The target was the HTH-type transcriptional regulator BetI from Roseibium.

Target sequence: MPKIGMEAERRRSLISATVDAIHECGYCDITMAQIARRAGVSGGLVHHYFGSKDQLLAATMRHLLKDLGDGIRERLSAAETPRERISAIIKGNFGGGQFQPAVIAAWLAFYVQSRTTQSNARLLQIYSARLTSNLTYNLRHFLKQNDASRVAEGIASMIDGVWIRQALRGKKVNRDDAVAMVEDYVDAQISHLTSTPPSALEQDKRSK

Starting minibinder sequence: NEEEEFDKFIRELEEKLEEFRRKGVSFEEIIKSISDYVDEYAKKFDLDKDDLDLLMKFADELVYLYQPPKD

Co-folded model of the target and the binder:
Amino acid sequence: MPKIGMEAERRRSLISATVDAIHECGYCDITMAQIARRAGVSGGLVHHYFGSKDQLLAATMRHLLKDLGDGIRERLSAAETPRERISAIIKGNFGGGQFQPAVIAAWLAFYVQSRTTQSNARLLQIYSARLTSNLTYNLRHFLKQNDASRVAEGIASMIDGVWIRQALRGKKVNRDDAVAMVEDYVDAQISHLTSTPPSALEQDKRSK
Amino acid sequence: NEEEEFDKFIRELEEKLEEFRRKGVSFEEIIKSISDYVDEYAKKFDLDKDDLDLLMKFADELVYLYQPPKD
Repeated sequence: MPKIGMEAERRRSLISATVDAIHECGYCDITMAQIARRAGVSGGLVHHYFGSKDQLLAATMRHLLKDLGDGIRERLSAAETPRERISAIIKGNFGGGQFQPAVIAAWLAFYVQSRTTQSNARLLQIYSARLTSNLTYNLRHFLKQNDASRVAEGIASMIDGVWIRQALRGKKVNRDDAVAMVEDYVDAQISHLTSTPPSALEQDKRSK
Repeated sequence: NEEEEFDKFIRELEEKLEEFRRKGVSFEEIIKSISDYVDEYAKKFDLDKDDLDLLMKFADELVYLYQPPKD
């Protein structure tokens, strides 16, 4: 009975229990004891692994971000063109378990905590920068740097906005519609900006 | 504050990568320079191991994105 794999498995179990607890009770009302109970471990063990509720939330969000990134990376491995890579990123952000009620609750708690907890703010910043850098790189195959950066920010903003609106409205999620909205924006921007003459770009720089 | 410093760090990292691409700097030299730069940031803000690992992974992805495939 090797002990090595059991600590990693216990951490994953506690993370899963945390997501479920946030969903059922709300982040403000959950306790380390409730999380320990869901995971089938002692409260002392939870404190041993994580120290605090906030540290456990940070670990939970690192896990969810890793899962999101892995799902995007898998879709990217099947993409052959820059446009397909942009689609892979969009679909990955709306795919998998991103609309499971417990995952929605965890993300919303994370966003709130990122305003008051430096480690959560850092995680969000890294994820956000990673998303826009990847989008900008692929968009540069179609657009000049300044346009690619602006469109990438628009895509990222739309992903976040569409996700939040779907997550909060209490209706059945329409993943295909969410993806289509963002895809339509991408195509419209590429089409419009590839027909824009160079003088328009020079005027934008001077407005700075 | 740390948020403004992070934005500056990412901007400077991307500027370094653009300069390396323009000058044709070797992949090995780019990797070392970017790794050293990330380590300096991590020390300045006392990042723990998990955050450093995540930031290094992000930096490695940027290096790959700014270089053509090796074929």

All structures and binding effects described here were predicted by computation, not measured in a laboratory.

## Candidate 1

Mutating the binder's glutamate 2 to leucine and phenylalanine 6 to glutamine was predicted to be strongly deleterious. In the starting template, these first-helix residues had complementary roles: Glu2 bonded to the target's Gln118 and Arg122, while Phe6 lay against Gln125, Ile126 and Ala129. The candidate could not be placed reliably, perhaps because it gave up both a charge pair and a hydrophobic anchor.

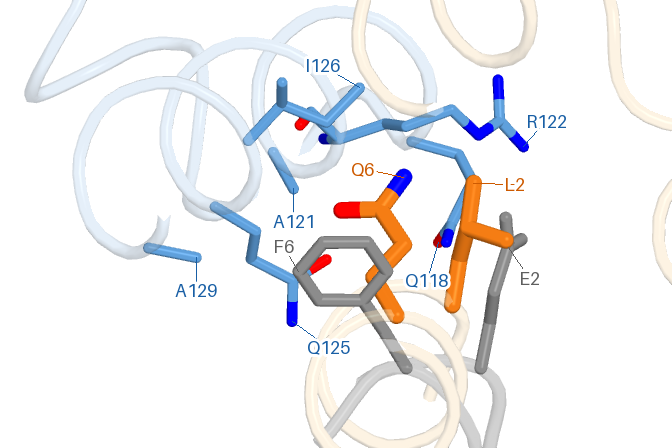
Glutamate 2 to leucine and phenylalanine 6 to glutamine, overlaid on the template's pose, with old side chains gray, new ones orange and target residues, including Arg122 and Ile126, blue. Throughout, dashed lines are the polar contacts of just the one model drawn; the text goes by what most predictions agree on, which may be fewer bonds.

## Candidate 2

With aspartate 51 to tryptophan and tyrosine 66 to leucine, both in the third helix, the design was predicted to bind far worse. Asp51 had formed salt bridges with the target's Arg62 and Arg122, whereas Tyr66 only grazed Tyr137 and Arg140. No dependable pose emerged. Replacing an acid between two arginines with a bulky ring was a plausible cause.

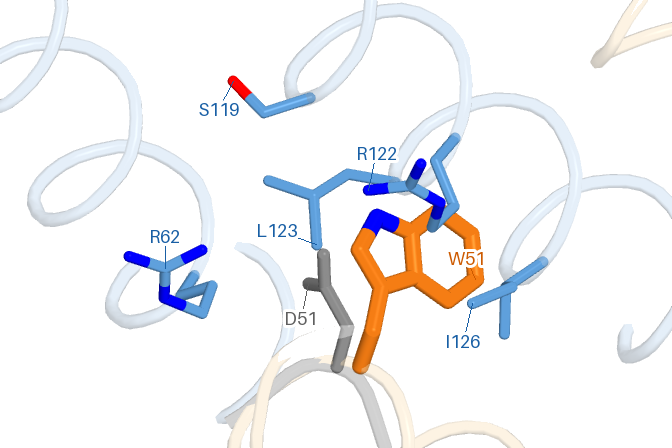
Aspartate 51 to tryptophan, overlaid on the template's pose near the target's Arg62 and Arg122.

## Candidate 3

Aspartate 50 to glutamate was predicted to be neutral. The longer acid kept its salt bridge to the target's Arg62 and also reached Arg11, but the binder's Leu54 lost contact with the target's Ile126. The template stayed unchanged.

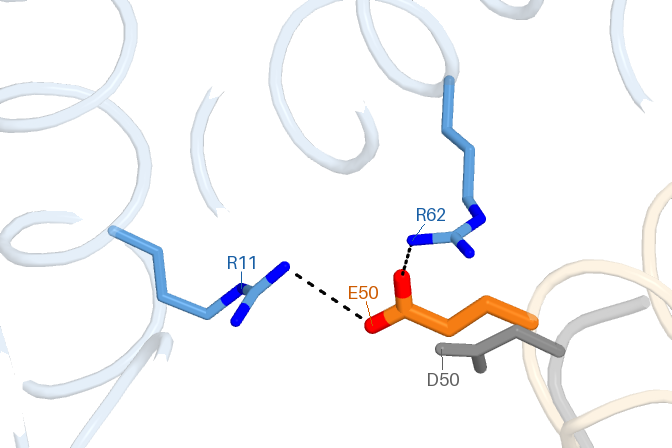
Aspartate 50 to glutamate beside the target's Arg11 and Arg62.

## Candidate 4

Glutamate 14 to methionine with phenylalanine 58 to tyrosine was predicted to be deleterious. Glu14 had hydrogen-bonded to the target's Ser133, and Phe58 had rested on Ala129, Arg130 and Ser133. The new pose was uncertain, so a lost hydrogen bond and a poorly accommodated hydroxyl both remained possible explanations.

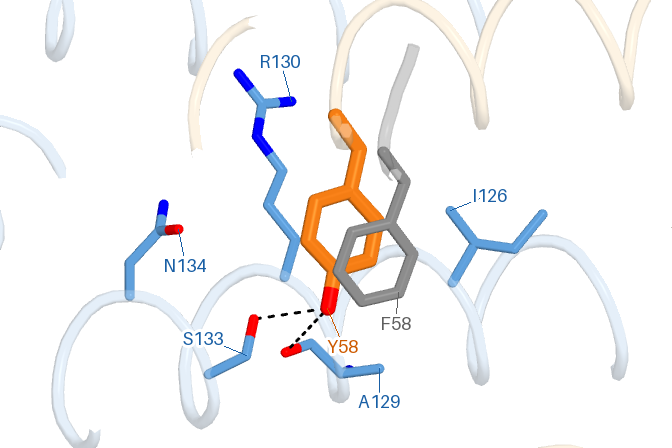
Phenylalanine 58 to tyrosine near the target's Ala129, Arg130 and Ser133.

## Candidate 5

The candidate combining aspartate 50 to glutamate with tyrosine 66 to arginine was predicted to bind better and became the template. Glu50 again bridged the target's Arg11 and Arg62. Unlike the loosely touching tyrosine, Arg66 hydrogen-bonded to the target's Ser133 and Asn134 and lay against Tyr137. Since Glu50 alone had been neutral, the gain probably came from arginine's reach and multiple hydrogen-bond donors.

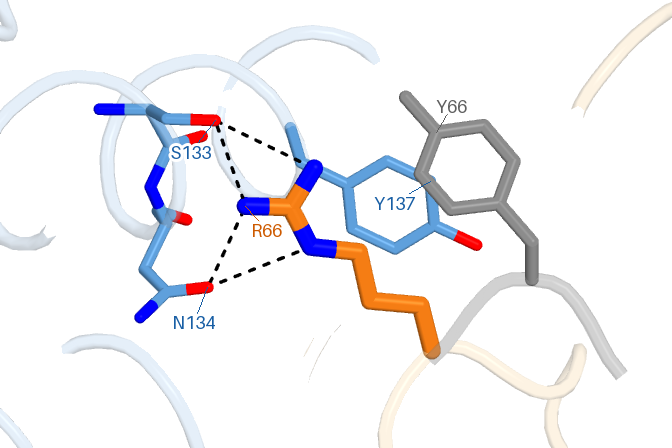
Tyrosine 66 to arginine by the target's Ser133, Asn134 and Tyr137, with the old binder overlaid on the new pose.

## Candidate 6

Aspartate 60 to glutamate plus leucine 65 to alanine was predicted to be beneficial, and both were carried forward. Position 60 still only brushed the target's Arg73. Leu65 had touched the target's Leu76 and Ser77; Ala65 contacted Leu76 and Asn134, and its backbone hydrogen-bonded to Asn138. The binder's Tyr64 also settled against the target's Arg73 and Leu76. A smaller side chain may have let the helix sit closer, though neither mutation was tested alone.

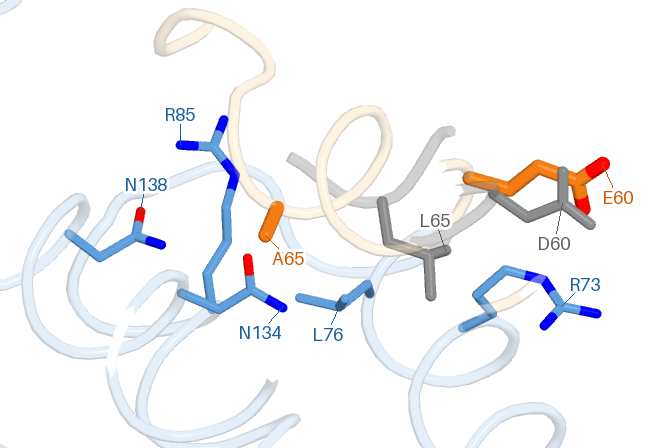
Leucine 65 to alanine and aspartate 60 to glutamate near the target's Arg73, Leu76 and Asn138, with the old binder overlaid on the new pose.

## Candidate 7

Changing lysine 57 to histidine gave a design predicted to bind better, which became the template. Lys57 had held a positive charge near the target's Arg73. The mostly uncharged histidine packed against the target's Lys66 instead, probably relieving that repulsion.

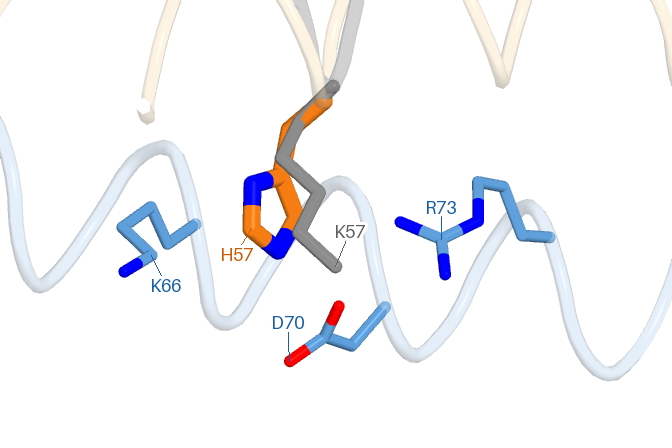
Lysine 57 to histidine among the target's Lys66, Asp70 and Arg73.

## Candidate 8

Glutamate 18 to asparagine and arginine 21 to lysine were together predicted to be neutral. Both original residues had merely skimmed the target's Tyr137. Asn18 did the same, while Lys21 added a hydrogen bond to it, apparently worth little at this edge of the interface. Neither was kept.

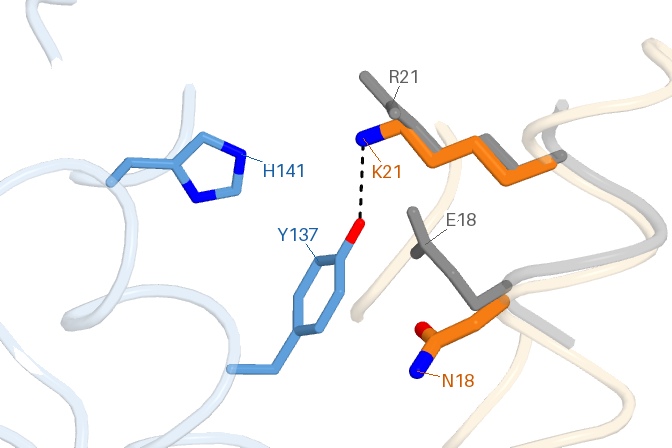
Arginine 21 to lysine and glutamate 18 to asparagine near the target's Tyr137 and His141.

## Candidate 9

Carrying glutamate 14 to aspartate and tyrosine 64 to leucine, this candidate was predicted to bind worse. Asp14 retained the hydrogen bond to the target's Ser133, and Leu64 touched Arg73 and Leu76 as tyrosine had. These contacts did not explain the decline.

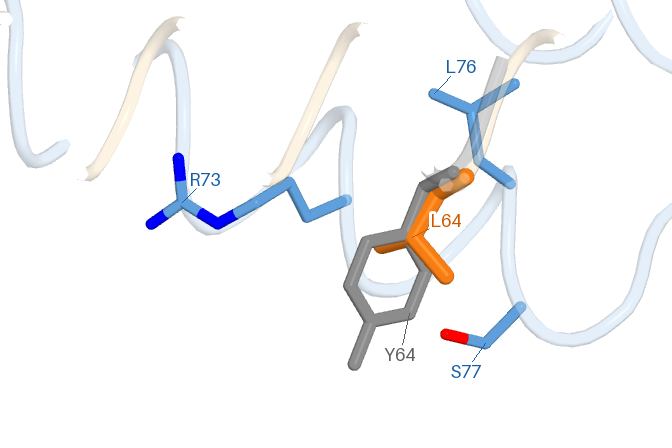
Tyrosine 64 to leucine by the target's Arg73 and Leu76.

## Candidate 10

Leucine 62 to serine was predicted to be strongly deleterious. Serine replaced packing against the target's Asn134 with a hydrogen bond. Elsewhere, the binder's Leu47 and Asp51 lost their contacts with the target's Arg122, and its Phe58 left the target's Ala129. Leucine's hydrophobic bulk may have held the third helix in position.

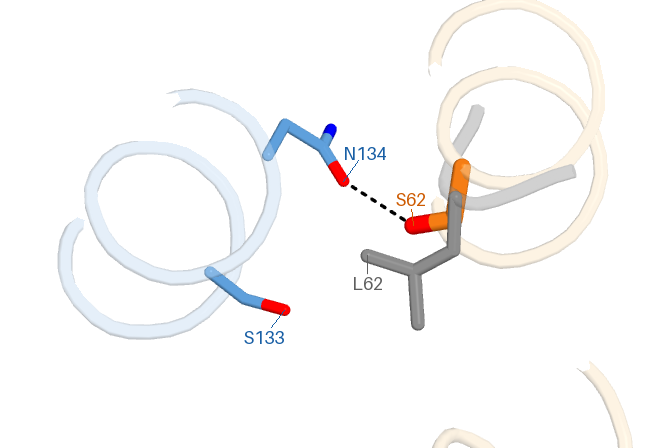
Leucine 62 to serine beside the target's Ser133 and Asn134.

## Candidate 11

After mutation of aspartate 53 to proline and leucine 54 to glutamine, the design was predicted to bind much worse. Position 53 lost its slight contact with the target's Lys66. Leu54 had packed against the target's Leu65 and Ile126, whereas Gln54 turned to Arg62 and Leu123. The binder's Asp51 also lost its salt bridge to Arg122. Proline may have distorted the helix, and glutamine probably suited the hydrophobic patch poorly.

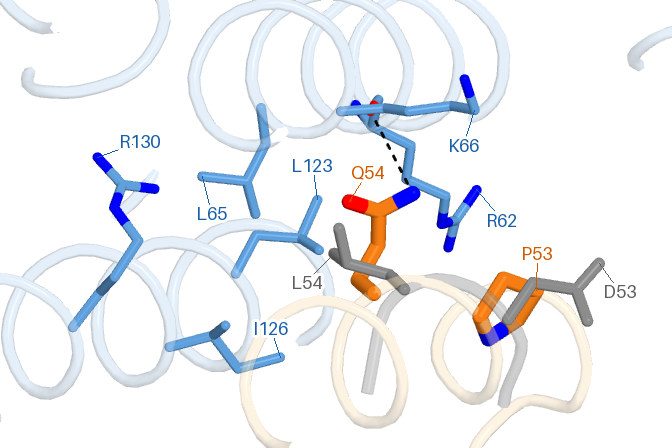
Leucine 54 to glutamine and aspartate 53 to proline near the target's Arg62, Leu65, Lys66 and Ile126.

## Candidate 12

The pairing of glutamate 3 to aspartate with glutamate 50 to aspartate was predicted to be neutral and was not adopted. Position 3 stayed in marginal contact with the target's Gln125. Asp50 still touched the target's Arg62, but its salt bridge went to Arg11 instead. Either acid seemed to serve at position 50.

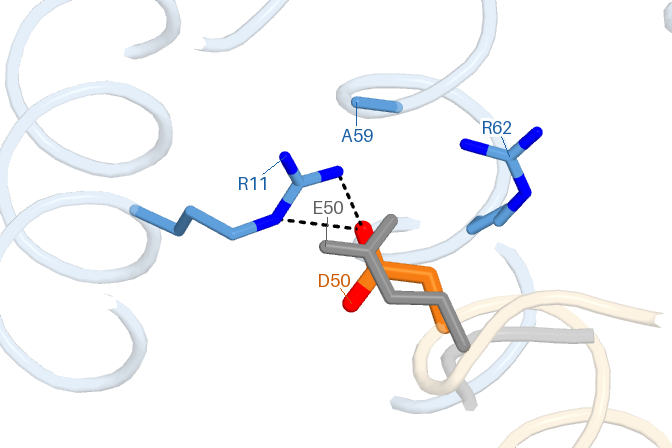
Glutamate 50 to aspartate near the target's Arg11 and Arg62.

## Candidate 13

Leucine 55 to methionine together with arginine 66 to phenylalanine was predicted to be highly deleterious. Met55 packed more closely on the target's Ile126, but the binder's Leu54 lost that contact. Phe66 lay against the target's Tyr137 and made a backbone hydrogen bond to it, yet could not replace arginine's bonds to Ser133 and Asn134. Their loss probably contributed.

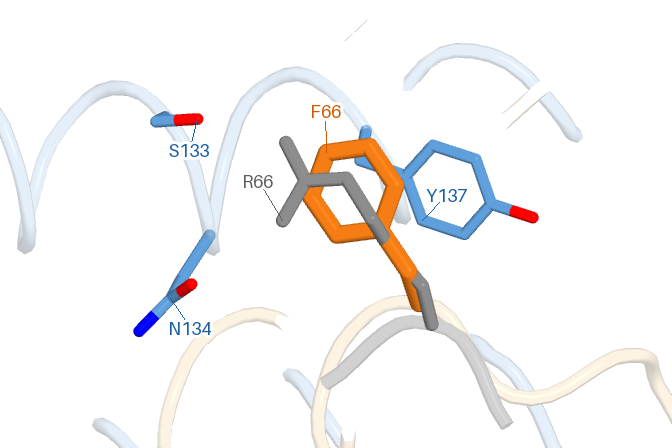
Arginine 66 to phenylalanine by the target's Ser133, Asn134 and Tyr137.

## Candidate 14

The design with phenylalanine 58 to tryptophan and glutamate 61 to valine was predicted to bind worse. Trp58 stayed against the target's Ile126 and Arg130 but lost Ala129. Glu61 had touched the target's Ile72 and Arg73, paired with Arg130 and hydrogen-bonded to Asn134; Val61 touched only Gly69. The larger ring or the branched valine may have fitted poorly.

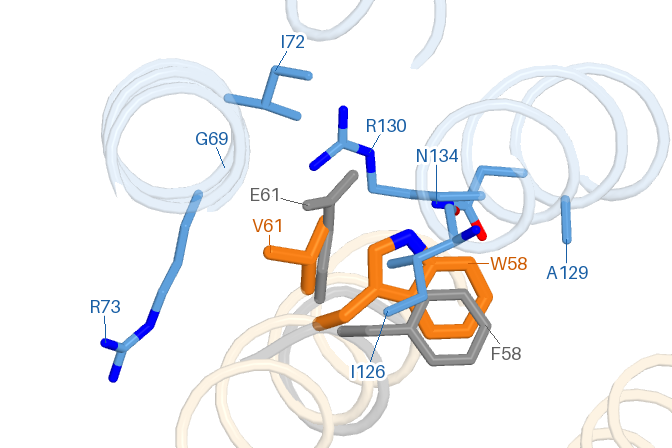
Phenylalanine 58 to tryptophan and glutamate 61 to valine near the target's Gly69, Ala129 and Arg130.

## Candidate 15

Glutamate 61 to alanine was predicted to be beneficial and entered the template. Despite losing the salt bridge, Ala61 packed against the target's Arg130 and hydrogen-bonded to Asn134 through its backbone. The binder's Leu54 gained contacts with the target's Arg62 and Lys66, although its Tyr64 and Ala65 left the target's Leu76. A small, helix-favoring residue may have been worth more here than a charge pair.

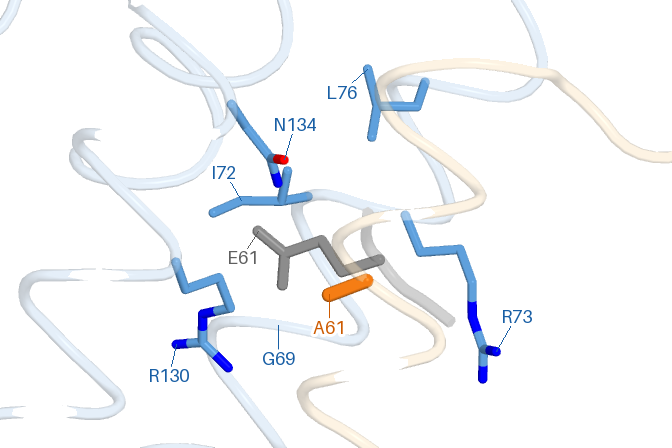
Glutamate 61 to alanine near the target's Arg73, Arg130 and Asn134.

## Candidate 16

On its own, glutamate 14 to aspartate was predicted to be deleterious. The hydrogen bond to the target's Ser133 persisted, but the binder's Ala61 lost its backbone bond to the target's Asn134. The shorter acid may have shifted the binder, and could also account for the decline in candidate 9.

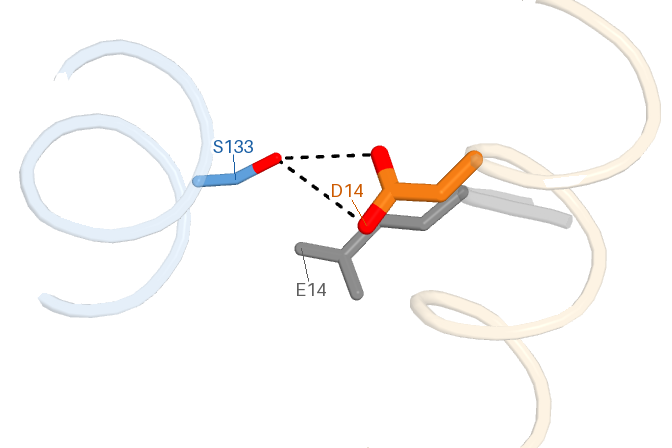
Glutamate 14 to aspartate beside the target's Ser133.

## The resulting design

Candidate 15 was the best overall and was predicted to bind far better than the starting design. It carried Glu50, His57, Glu60, Ala61, Ala65 and Arg66, all in the third helix.

Final sequence: NEEEEFDKFIRELEEKLEEFRRKGVSFEEIIKSISDYVDEYAKKFDLDKEDLDLLMHFAEALVYARQPPKD

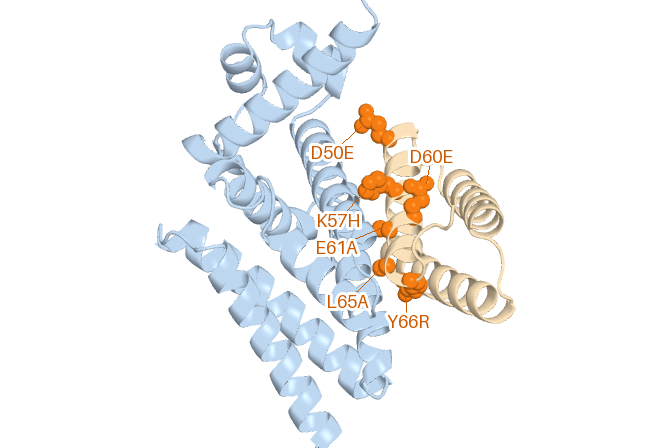
The final complex, with the target pale blue, the binder pale orange and side chains that differ from the start as orange spheres.

## What the predictions favored

The modelled interface rested on hydrophobic residues at binder positions 6, 10, 54 and 58, covering the target's Leu65, Ile126 and Ala129. Acids at binder positions 2, 50, 51 and 60 met the target's Arg11, Arg62, Arg73 and Arg122, with either length tolerated at 50. The predictions favored arginine at 66 and glutamate at 14 facing the target's Ser133, histidine over lysine at 57, and alanine at 61 and, less certainly, 65 against the target's Asn134.

Single mutations argued against a positive charge at 57, a shorter acid at 14 and serine in place of the binder's Leu62. Paired mutations, whose effects could not be separated, also cautioned against polar replacements at 6 and 54, larger rings at 58, tryptophan at 51, proline at 53 and phenylalanine at 66.